Q: The target is a DUF3240 domain-containing protein from Fusobacteriales: MYFMFLKIIDIDYKDDIFLALESVEIDKASYVEGNNLDSILRDEMPIFKGFFKTEEDKSKKVILITALVKEKKQIDDFINILKEADIDIENDDIIRVVAWKVDYIFDKIEKS

The starting nanobody, numbered sequentially along its chain, is: EVQLVESGGGLVQAGGSLRLSCVASGITQNTGRMAWYRQPPGNERDWVATILAYVIRYADSVKGRFTVSRDNAKNTLYLQMNSLEPEDTATYYCWDERRKIWGQGTLVTVSS

Predicted structure:
């Protein structure tokens, strides 16, 4: 059992990412919308704002997703779906994922 | 420059089959999220199916009767429609989510 933390850096891909998560049965997930701190700090520096309008949502928003995942293979399959959809997660800042083994879980008892 | 062209529509009797094609031009690869929609006469466009890489989802009204496939070598998305009913009468459109472009549509008329 793994705890997965997934950051969607480019929220234009959120629906693609949600569909991919569902398809690999990572379906007990929760998400929050947040702000990218690096983008906010960059917009406070006038030199970088010379030719750009103030951004409200697009480049400053992120989505943070947490889930319990039974097997590492589900995460690997999720990543492979995005790559096969020509979402260039290896070269562009689109997602970041980390996962670690869970030592303690309290949850409802699943019935067979 | 990038265009989607649907074809394969026509008149068919109830219980019959048609295969629609959506050809993408002006790009070398069409692997992102694509969808089929349909617009019945006098109604809004309804979602039919979505494909992302090899992940496919269908509207309940078409599950088991319609099949989506993709030929990447031809930049073509297909909709195989079987067991057609008069309620399937509509103009069918393909949608490229990444590029936010519609095709021109192809009319399907199912007679009783």
């Amino acid at each position: 059992m793994y705890f997965m933390f997934l950051k969607i850096i480019d929220i234009d891909y959120k629906d693609d990412i949600f569909l991919a998560l569902e398809s690999v049965e990572i379906d007990k997930a929760s998400y929050v919308e947040g702000n990218n701190l690096d983008s906010i700090l960059r917009d406070e520096m006038p030199i970088f704002k010379g030719f750009f309008k103030t951004e409200e949502d697009k480049s400053k928003k992120v989505i943070l997703i947490t889930a319990l995942v039974k097997e590492k293979k589900q995460i690997d399959d999720f990543i492979n779906i995005l790559k096969e959809a020509d979402i260039d997660i290896e070269n562009d800042d689109i997602i970041r994922v980390v996962a670690w083994k869970v030592d303690y879980i309290f949850d409802k008892i699943e019935k067979s | 420059e990038v265009q989607l062209v649907e074809s394969g529509g026509g008149l068919v009797q109830a219980g019959g089959s048609l295969r629609l094609s959506c050809v993408a031009s002006g790009i070398t690869q069409n692997t992102g999220r694509m969808a089929w929609y349909r617009q019945p006469p006098g109604n809004e466009r309804d979602w039919v199916a979505t494909i992302l890489a090899y992940v496919i989802r269908y509207a309940d009204s078409v599950k088991g009767r319609f099949t989506v496939s993709r030929d990447n070598a031809k930049n073509t998305l297909y909709l195989q429609m079987n067991s057609l009913e008069p309620e399937d009468t509509a103009t069918y459109y393909c949608w490229d989510e990444r590029r936010k472009i519609w095709g021109q549509g192809t009319l399907v008329t199912v007679s009783s």

A: All structures and binding outcomes here are computed, not measured.

Q: What does A53V do in the binder's CDR2?

A: It underperforms in silico. Valine rests on target Glu84 and Ala85 just as alanine does, but neighboring binder Tyr54 loses its packing against Glu84. The branched side chain may be too bulky this close to the helix.

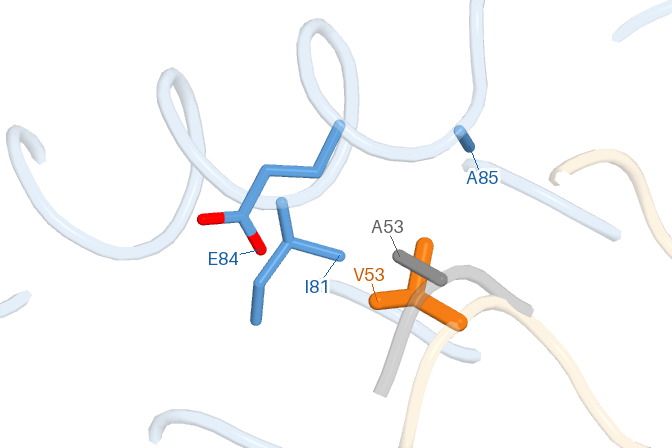
A53V beside target Ile81, Glu84 and Ala85, with the old side chain gray, the new one orange and target residues blue. In every panel, a dashed line is a polar contact in that particular model; the description keeps to bonds found in a majority of the models.

Q: What about L52G+R98G?

A: The calculation strongly disfavors it. In the parent, binder Leu52 lies against target Asp16, Leu19 and Ala85, while binder Arg98 hydrogen-bonds to the Ala85 backbone. The variant has no reliable placement. Glycine removes both side chains and may loosen the loops, but the two effects cannot be separated.

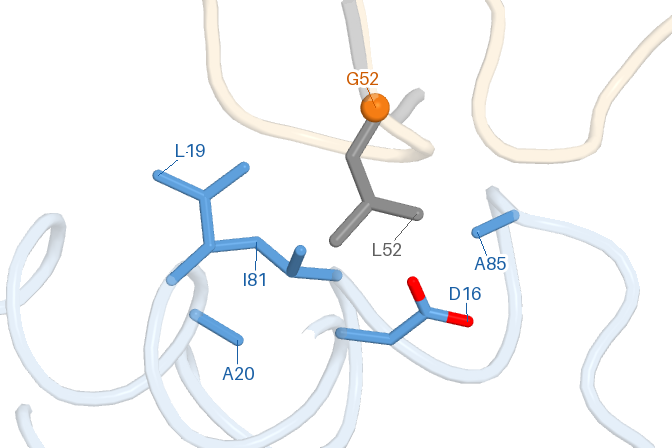
L52G, overlaid on the parent's pose, with target Asp16, Leu19 and Ala85.

Q: And R98N alone?

A: It is a poorer predicted binder. The hydrogen bond to the backbone of target Ala85 disappears, and Asn98 finds no lasting partner. Asparagine can donate hydrogen bonds too, but probably lacks the reach.

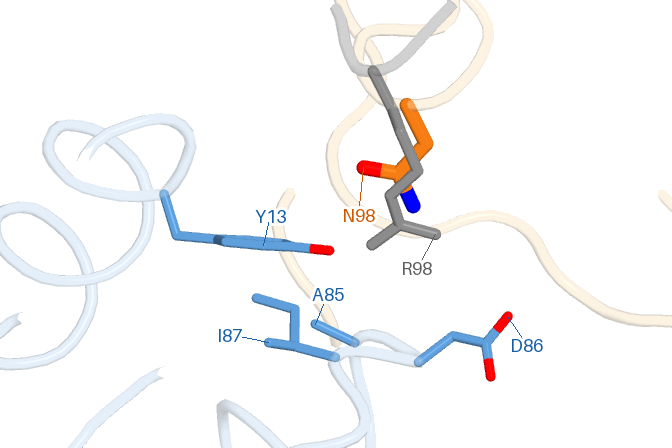
R98N near target Tyr13, Ala85 and Asp86.

Q: How does Y54R+R98M fare?

A: It underperforms badly in silico. The parent's Tyr54 leans on target Ile81 and Glu84, but the variant's position is too uncertain to assign contacts. Giving up that ring may hurt, as may methionine's inability to replace the hydrogen bond from binder Arg98.

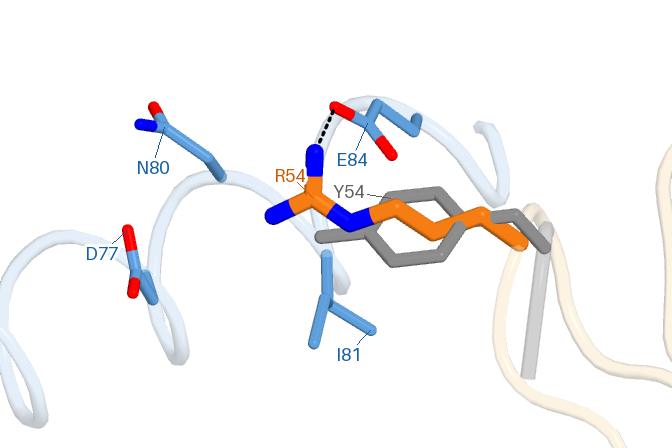
Y54R among target Asp77, Asn80, Ile81 and Glu84.

Q: What happens with R33Y+Y54F+R57A?

A: It is predicted to destabilize the complex greatly. In the parent, Arg33 forms salt bridges with target Asp15 and Asp16, and binder Arg57 forms one with target Glu22. No dependable arrangement emerges for the variant. Removing two positive charges facing an acidic surface could be responsible, though binder position 54 also loses its hydroxyl.

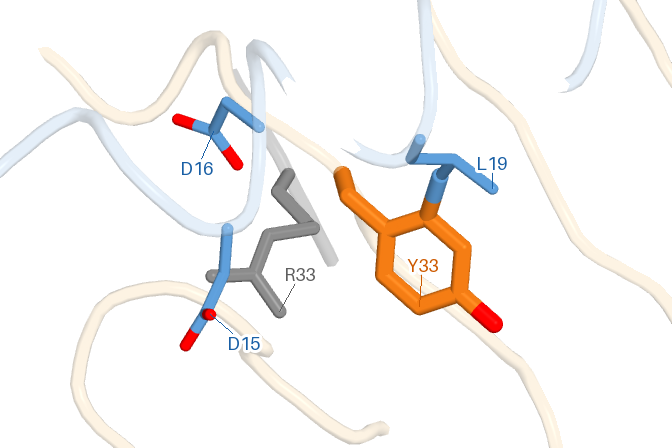
R33Y beside target Asp15, Asp16 and Leu19.

Q: And R33V+Y54Q+R57V, at the same positions?

A: This is a far poorer predicted binder. Neither valine can form the arginines' salt bridges, and glutamine replaces the ring that meets target Ile81. Again the binder cannot be placed with confidence, and no single mutation can be blamed.

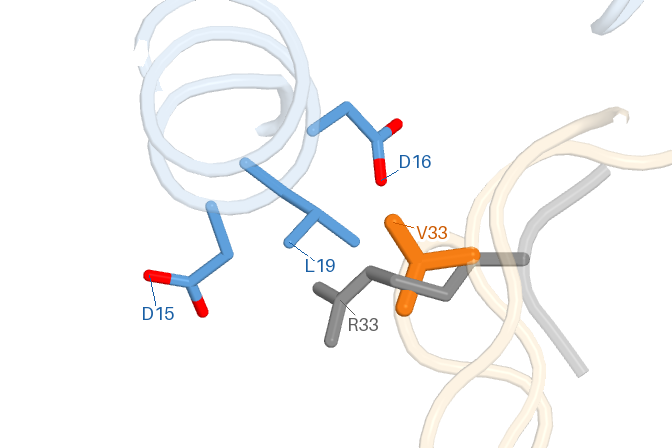
R33V beside target Asp15, Asp16 and Leu19.

Q: What does T31N do in CDR1?

A: It outperforms the parent in silico and is carried forward. Like threonine, Asn31 sits against target Ala85, but it adds a hydrogen bond to the backbone of target Glu84. Its amide apparently reaches a partner near the helix end that the shorter threonine misses.

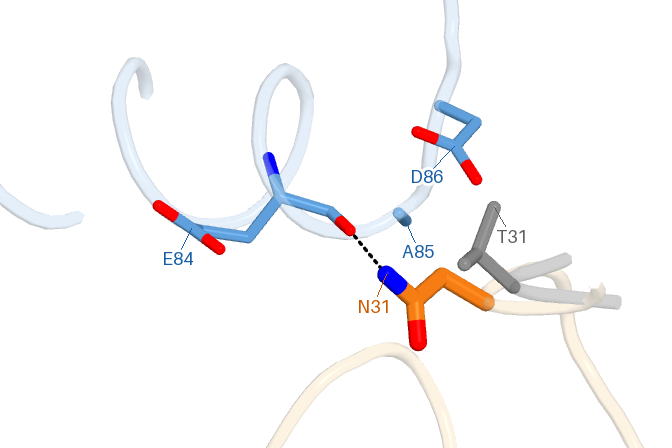
T31N with target Glu84, Ala85 and Asp86.

Q: How does L52Y compare with that new parent?

A: The calculation disfavors it. Tyr52 keeps target Leu19 but trades Asp16 and Ala85 for Ala20, Ser23 and Ile81, and the binder shifts. New contacts appear, including a hydrogen bond from binder Tyr54 to target Asp77. However, binder Asn31 and Ala53 leave target Ala85, and binder Arg33 loses its salt bridge to target Asp16. The larger ring seems to fit only by displacing its neighbors.

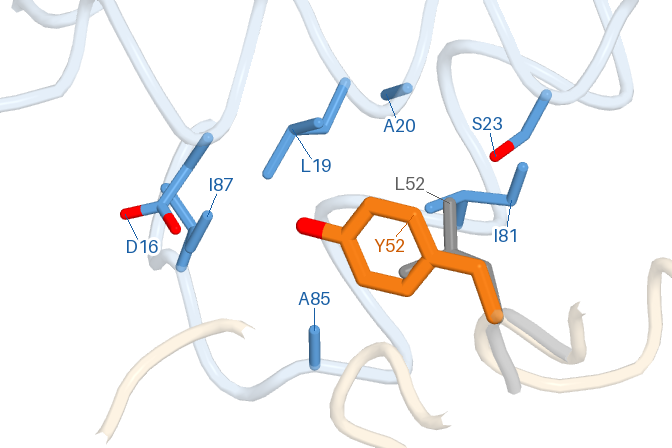
L52Y, with the parent overlaid on the new pose, near target Leu19, Ala20, Ser23 and Ile81.

Q: What about R33Y+Y54Q?

A: It is a better predicted binder and becomes the parent. Tyr33 gives up the salt bridge to target Asp16 but spreads across Asp15, Asp16 and Leu19, while binder Gln54 only grazes target Glu84. Binder Arg98 moves its hydrogen bond from the backbone of target Ala85 to that of Asp12, and binder Glu97 now lies near the like-charged Asp15 and Asp16.

Tyrosine's broader packing plausibly supplies the gain, though it is not isolated. Both mutations appear in earlier, strongly disfavored variants that also lack binder Arg57, which suggests that this arginine matters.

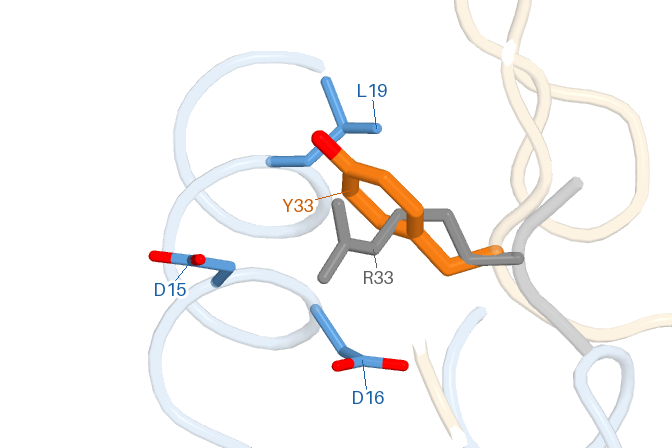
R33Y with target Asp15, Asp16 and Leu19.

Q: What comes of Q54D+I56L+R57V?

A: It is predicted to destabilize the complex. Asp54 puts a negative charge beside target Glu84, and Val57 exchanges the salt bridge with target Glu22 for a faint touch on Leu19. Binder position 56 makes no persistent contact with either side chain, so the charge changes are the likelier causes.

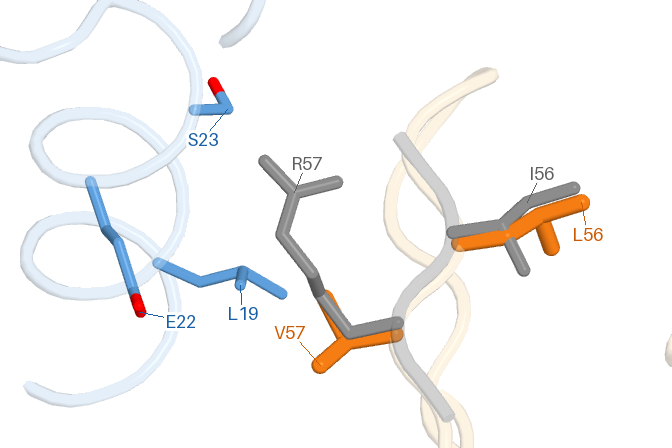
R57V and I56L with target Leu19, Glu22 and Ser23.

Q: And L52P+E97R?

A: It underperforms by a wide margin in silico. Arginine might seem to suit target Asp15 and Asp16 better than glutamate, but there is no trustworthy pose to show it. Proline removes leucine's nonpolar bulk and may distort CDR2, although either mutation could be at fault.

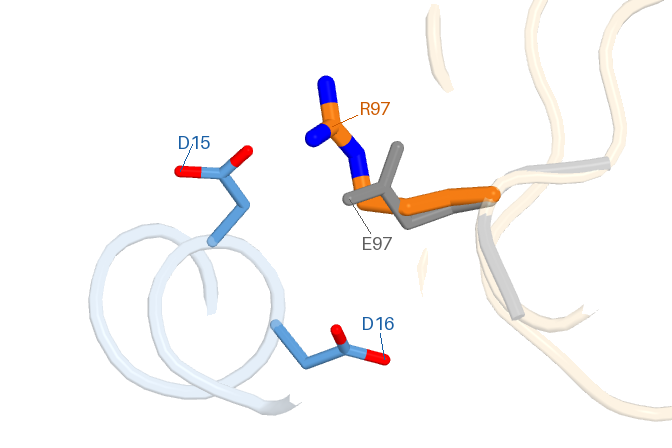
E97R, overlaid on the parent's pose, near target Asp15 and Asp16.

Q: What does E97N do by itself?

A: It performs about the same in silico, so the parent stays. Asn97 replaces the like-charge pairing with target Asp15 and Asp16 by a hydrogen bond to Asp15. That looks helpful, and the contacts do not explain the lack of gain.

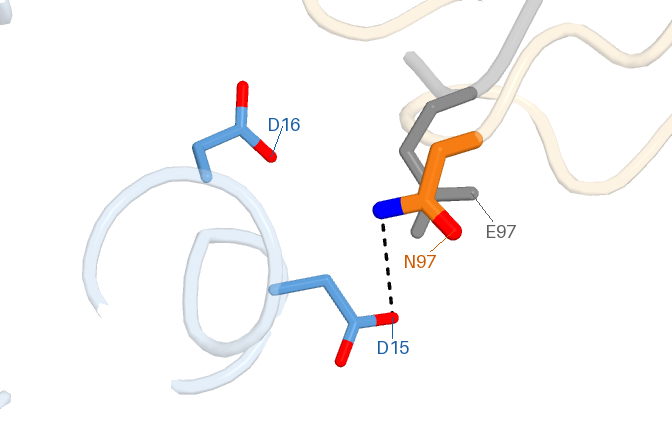
E97N beside target Asp15 and Asp16.

Q: And R99N, also in CDR3?

A: Predicted binding is essentially unchanged, and the mutation is not kept. Neither arginine nor asparagine steadily engages the target from this position.

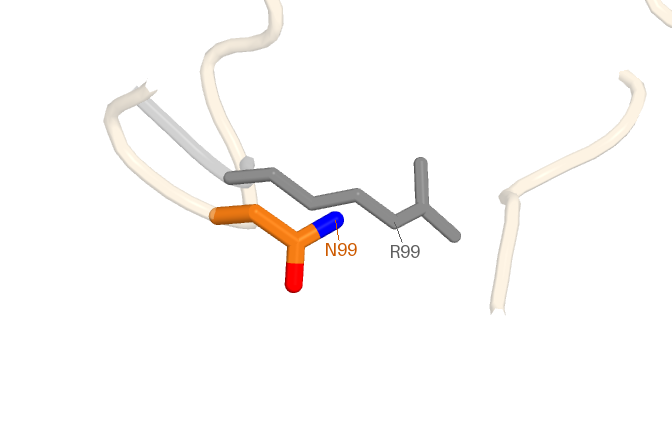
R99N, with no target residue close enough to draw.

Q: How does the round with N30H+Q54H+E97N go?

A: The calculation favors it, and all three are carried forward. Where glutamine only skims target Glu84, His54 hydrogen-bonds to it and rests on Ile81. Asn97 packs against target Asp15 and hydrogen-bonds to it, while His30 brushes target Asp86 from a previously idle position. Binder Tyr33 gains a backbone hydrogen bond to target Asp16, and binder Arg98 returns from target Asp12 to the Ala85 backbone. Since E97N alone is neutral, His54 is a plausible contributor, but the mutations may act together.

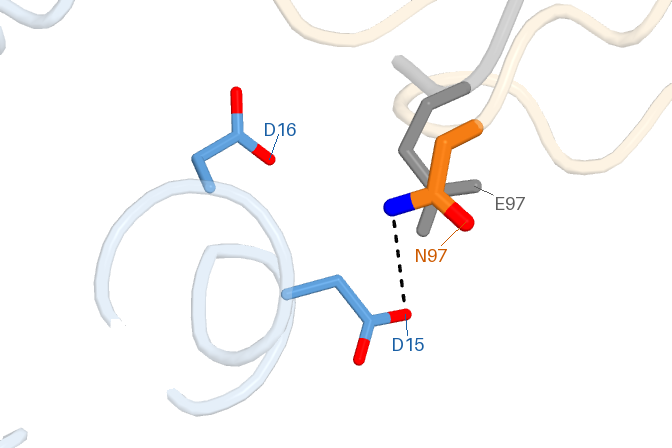
E97N with target Asp15 and Asp16.

Q: What about H54D+R57V?

A: It is a poorer predicted binder. Asp54 loses histidine's packing and hydrogen bond and faces the like charge of target Glu84. Val57 cannot pair with target Glu22 and scarcely reaches Leu19, which also loses its contact with binder Val55. Both mutations probably worsen the charge match.

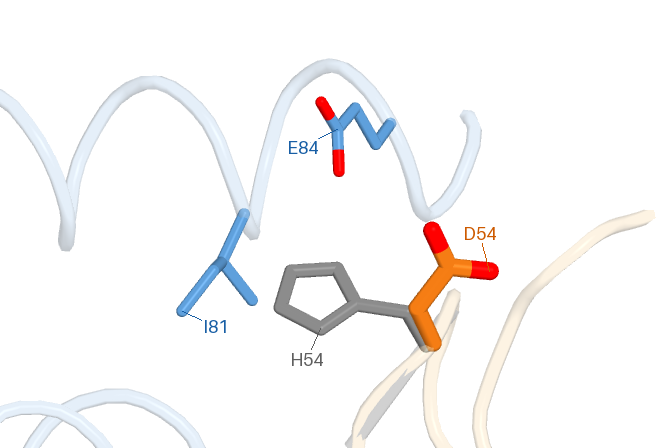
H54D near target Ile81 and Glu84.

Q: And Y33N+T50K?

A: It is predicted to destabilize the complex severely. Asn33 touches and hydrogen-bonds to target Asp16 but lacks tyrosine's coverage of Asp15 and Leu19. Lys50, like threonine, only grazes Leu19. Binder Asn97 switches from target Asp15 to Asp16, and binder Arg98 comes off target Tyr13, although binder Arg57 gains packing on target Leu19 and Glu22. The lost ring may explain the drop, or lysine may be poorly accommodated.

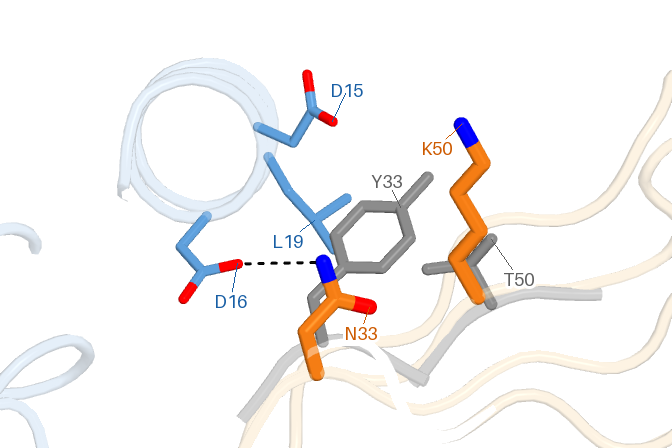
Y33N and T50K with target Asp15, Asp16 and Leu19.

Q: Which design is best overall?

A: The one carrying N30H+T31N+R33Y+Y54H+E97N, a far better predicted binder than the start, with a confidently modelled interface: EVQLVESGGGLVQAGGSLRLSCVASGITQHNGYMAWYRQPPGNERDWVATILAHVIRYADSVKGRFTVSRDNAKNTLYLQMNSLEPEDTATYYCWDNRRKIWGQGTLVTVSS

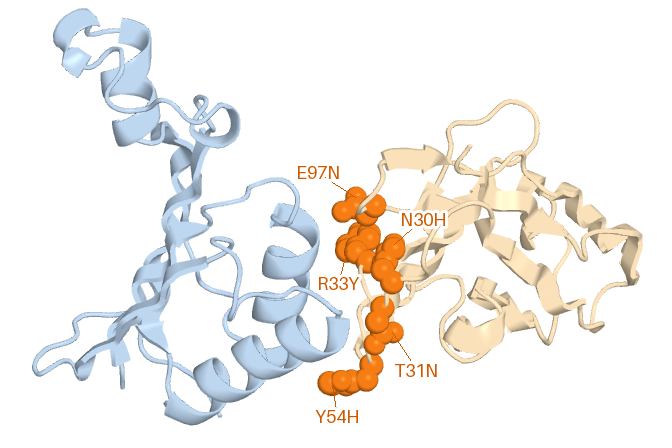
The whole final complex, with the target pale blue, the binder pale orange and side chains that differ from the start as orange spheres.

Q: What does this target want from a binder?

A: The predictions favor a compact nonpolar center, with binder Leu52, Ala53 and Val55 covering the helical patch around target Leu19, Ile81 and Ala85. Beside it, they favor rings that can both pack and accommodate polar neighbors: binder Tyr33 over target Asp15, Asp16 and Leu19, and binder His54 at target Ile81 and Glu84.

Around that center, they favor hydrogen-bond donors and well-placed positive charge. Binder Asn31 meets the target's Glu84 backbone, binder Asn97 meets target Asp15, and binder Arg57 pairs with target Glu22. The binder's long Arg98 reaches target Tyr13, Asp16 and the Ala85 backbone.

Single mutations argue against extra bulk at binder positions 52 and 53 and against shortening Arg98. Combined mutations, less decisively, warn against glycine or proline at 52, aspartate at 54, a small residue at 33, lysine at 50 and losing Arg57.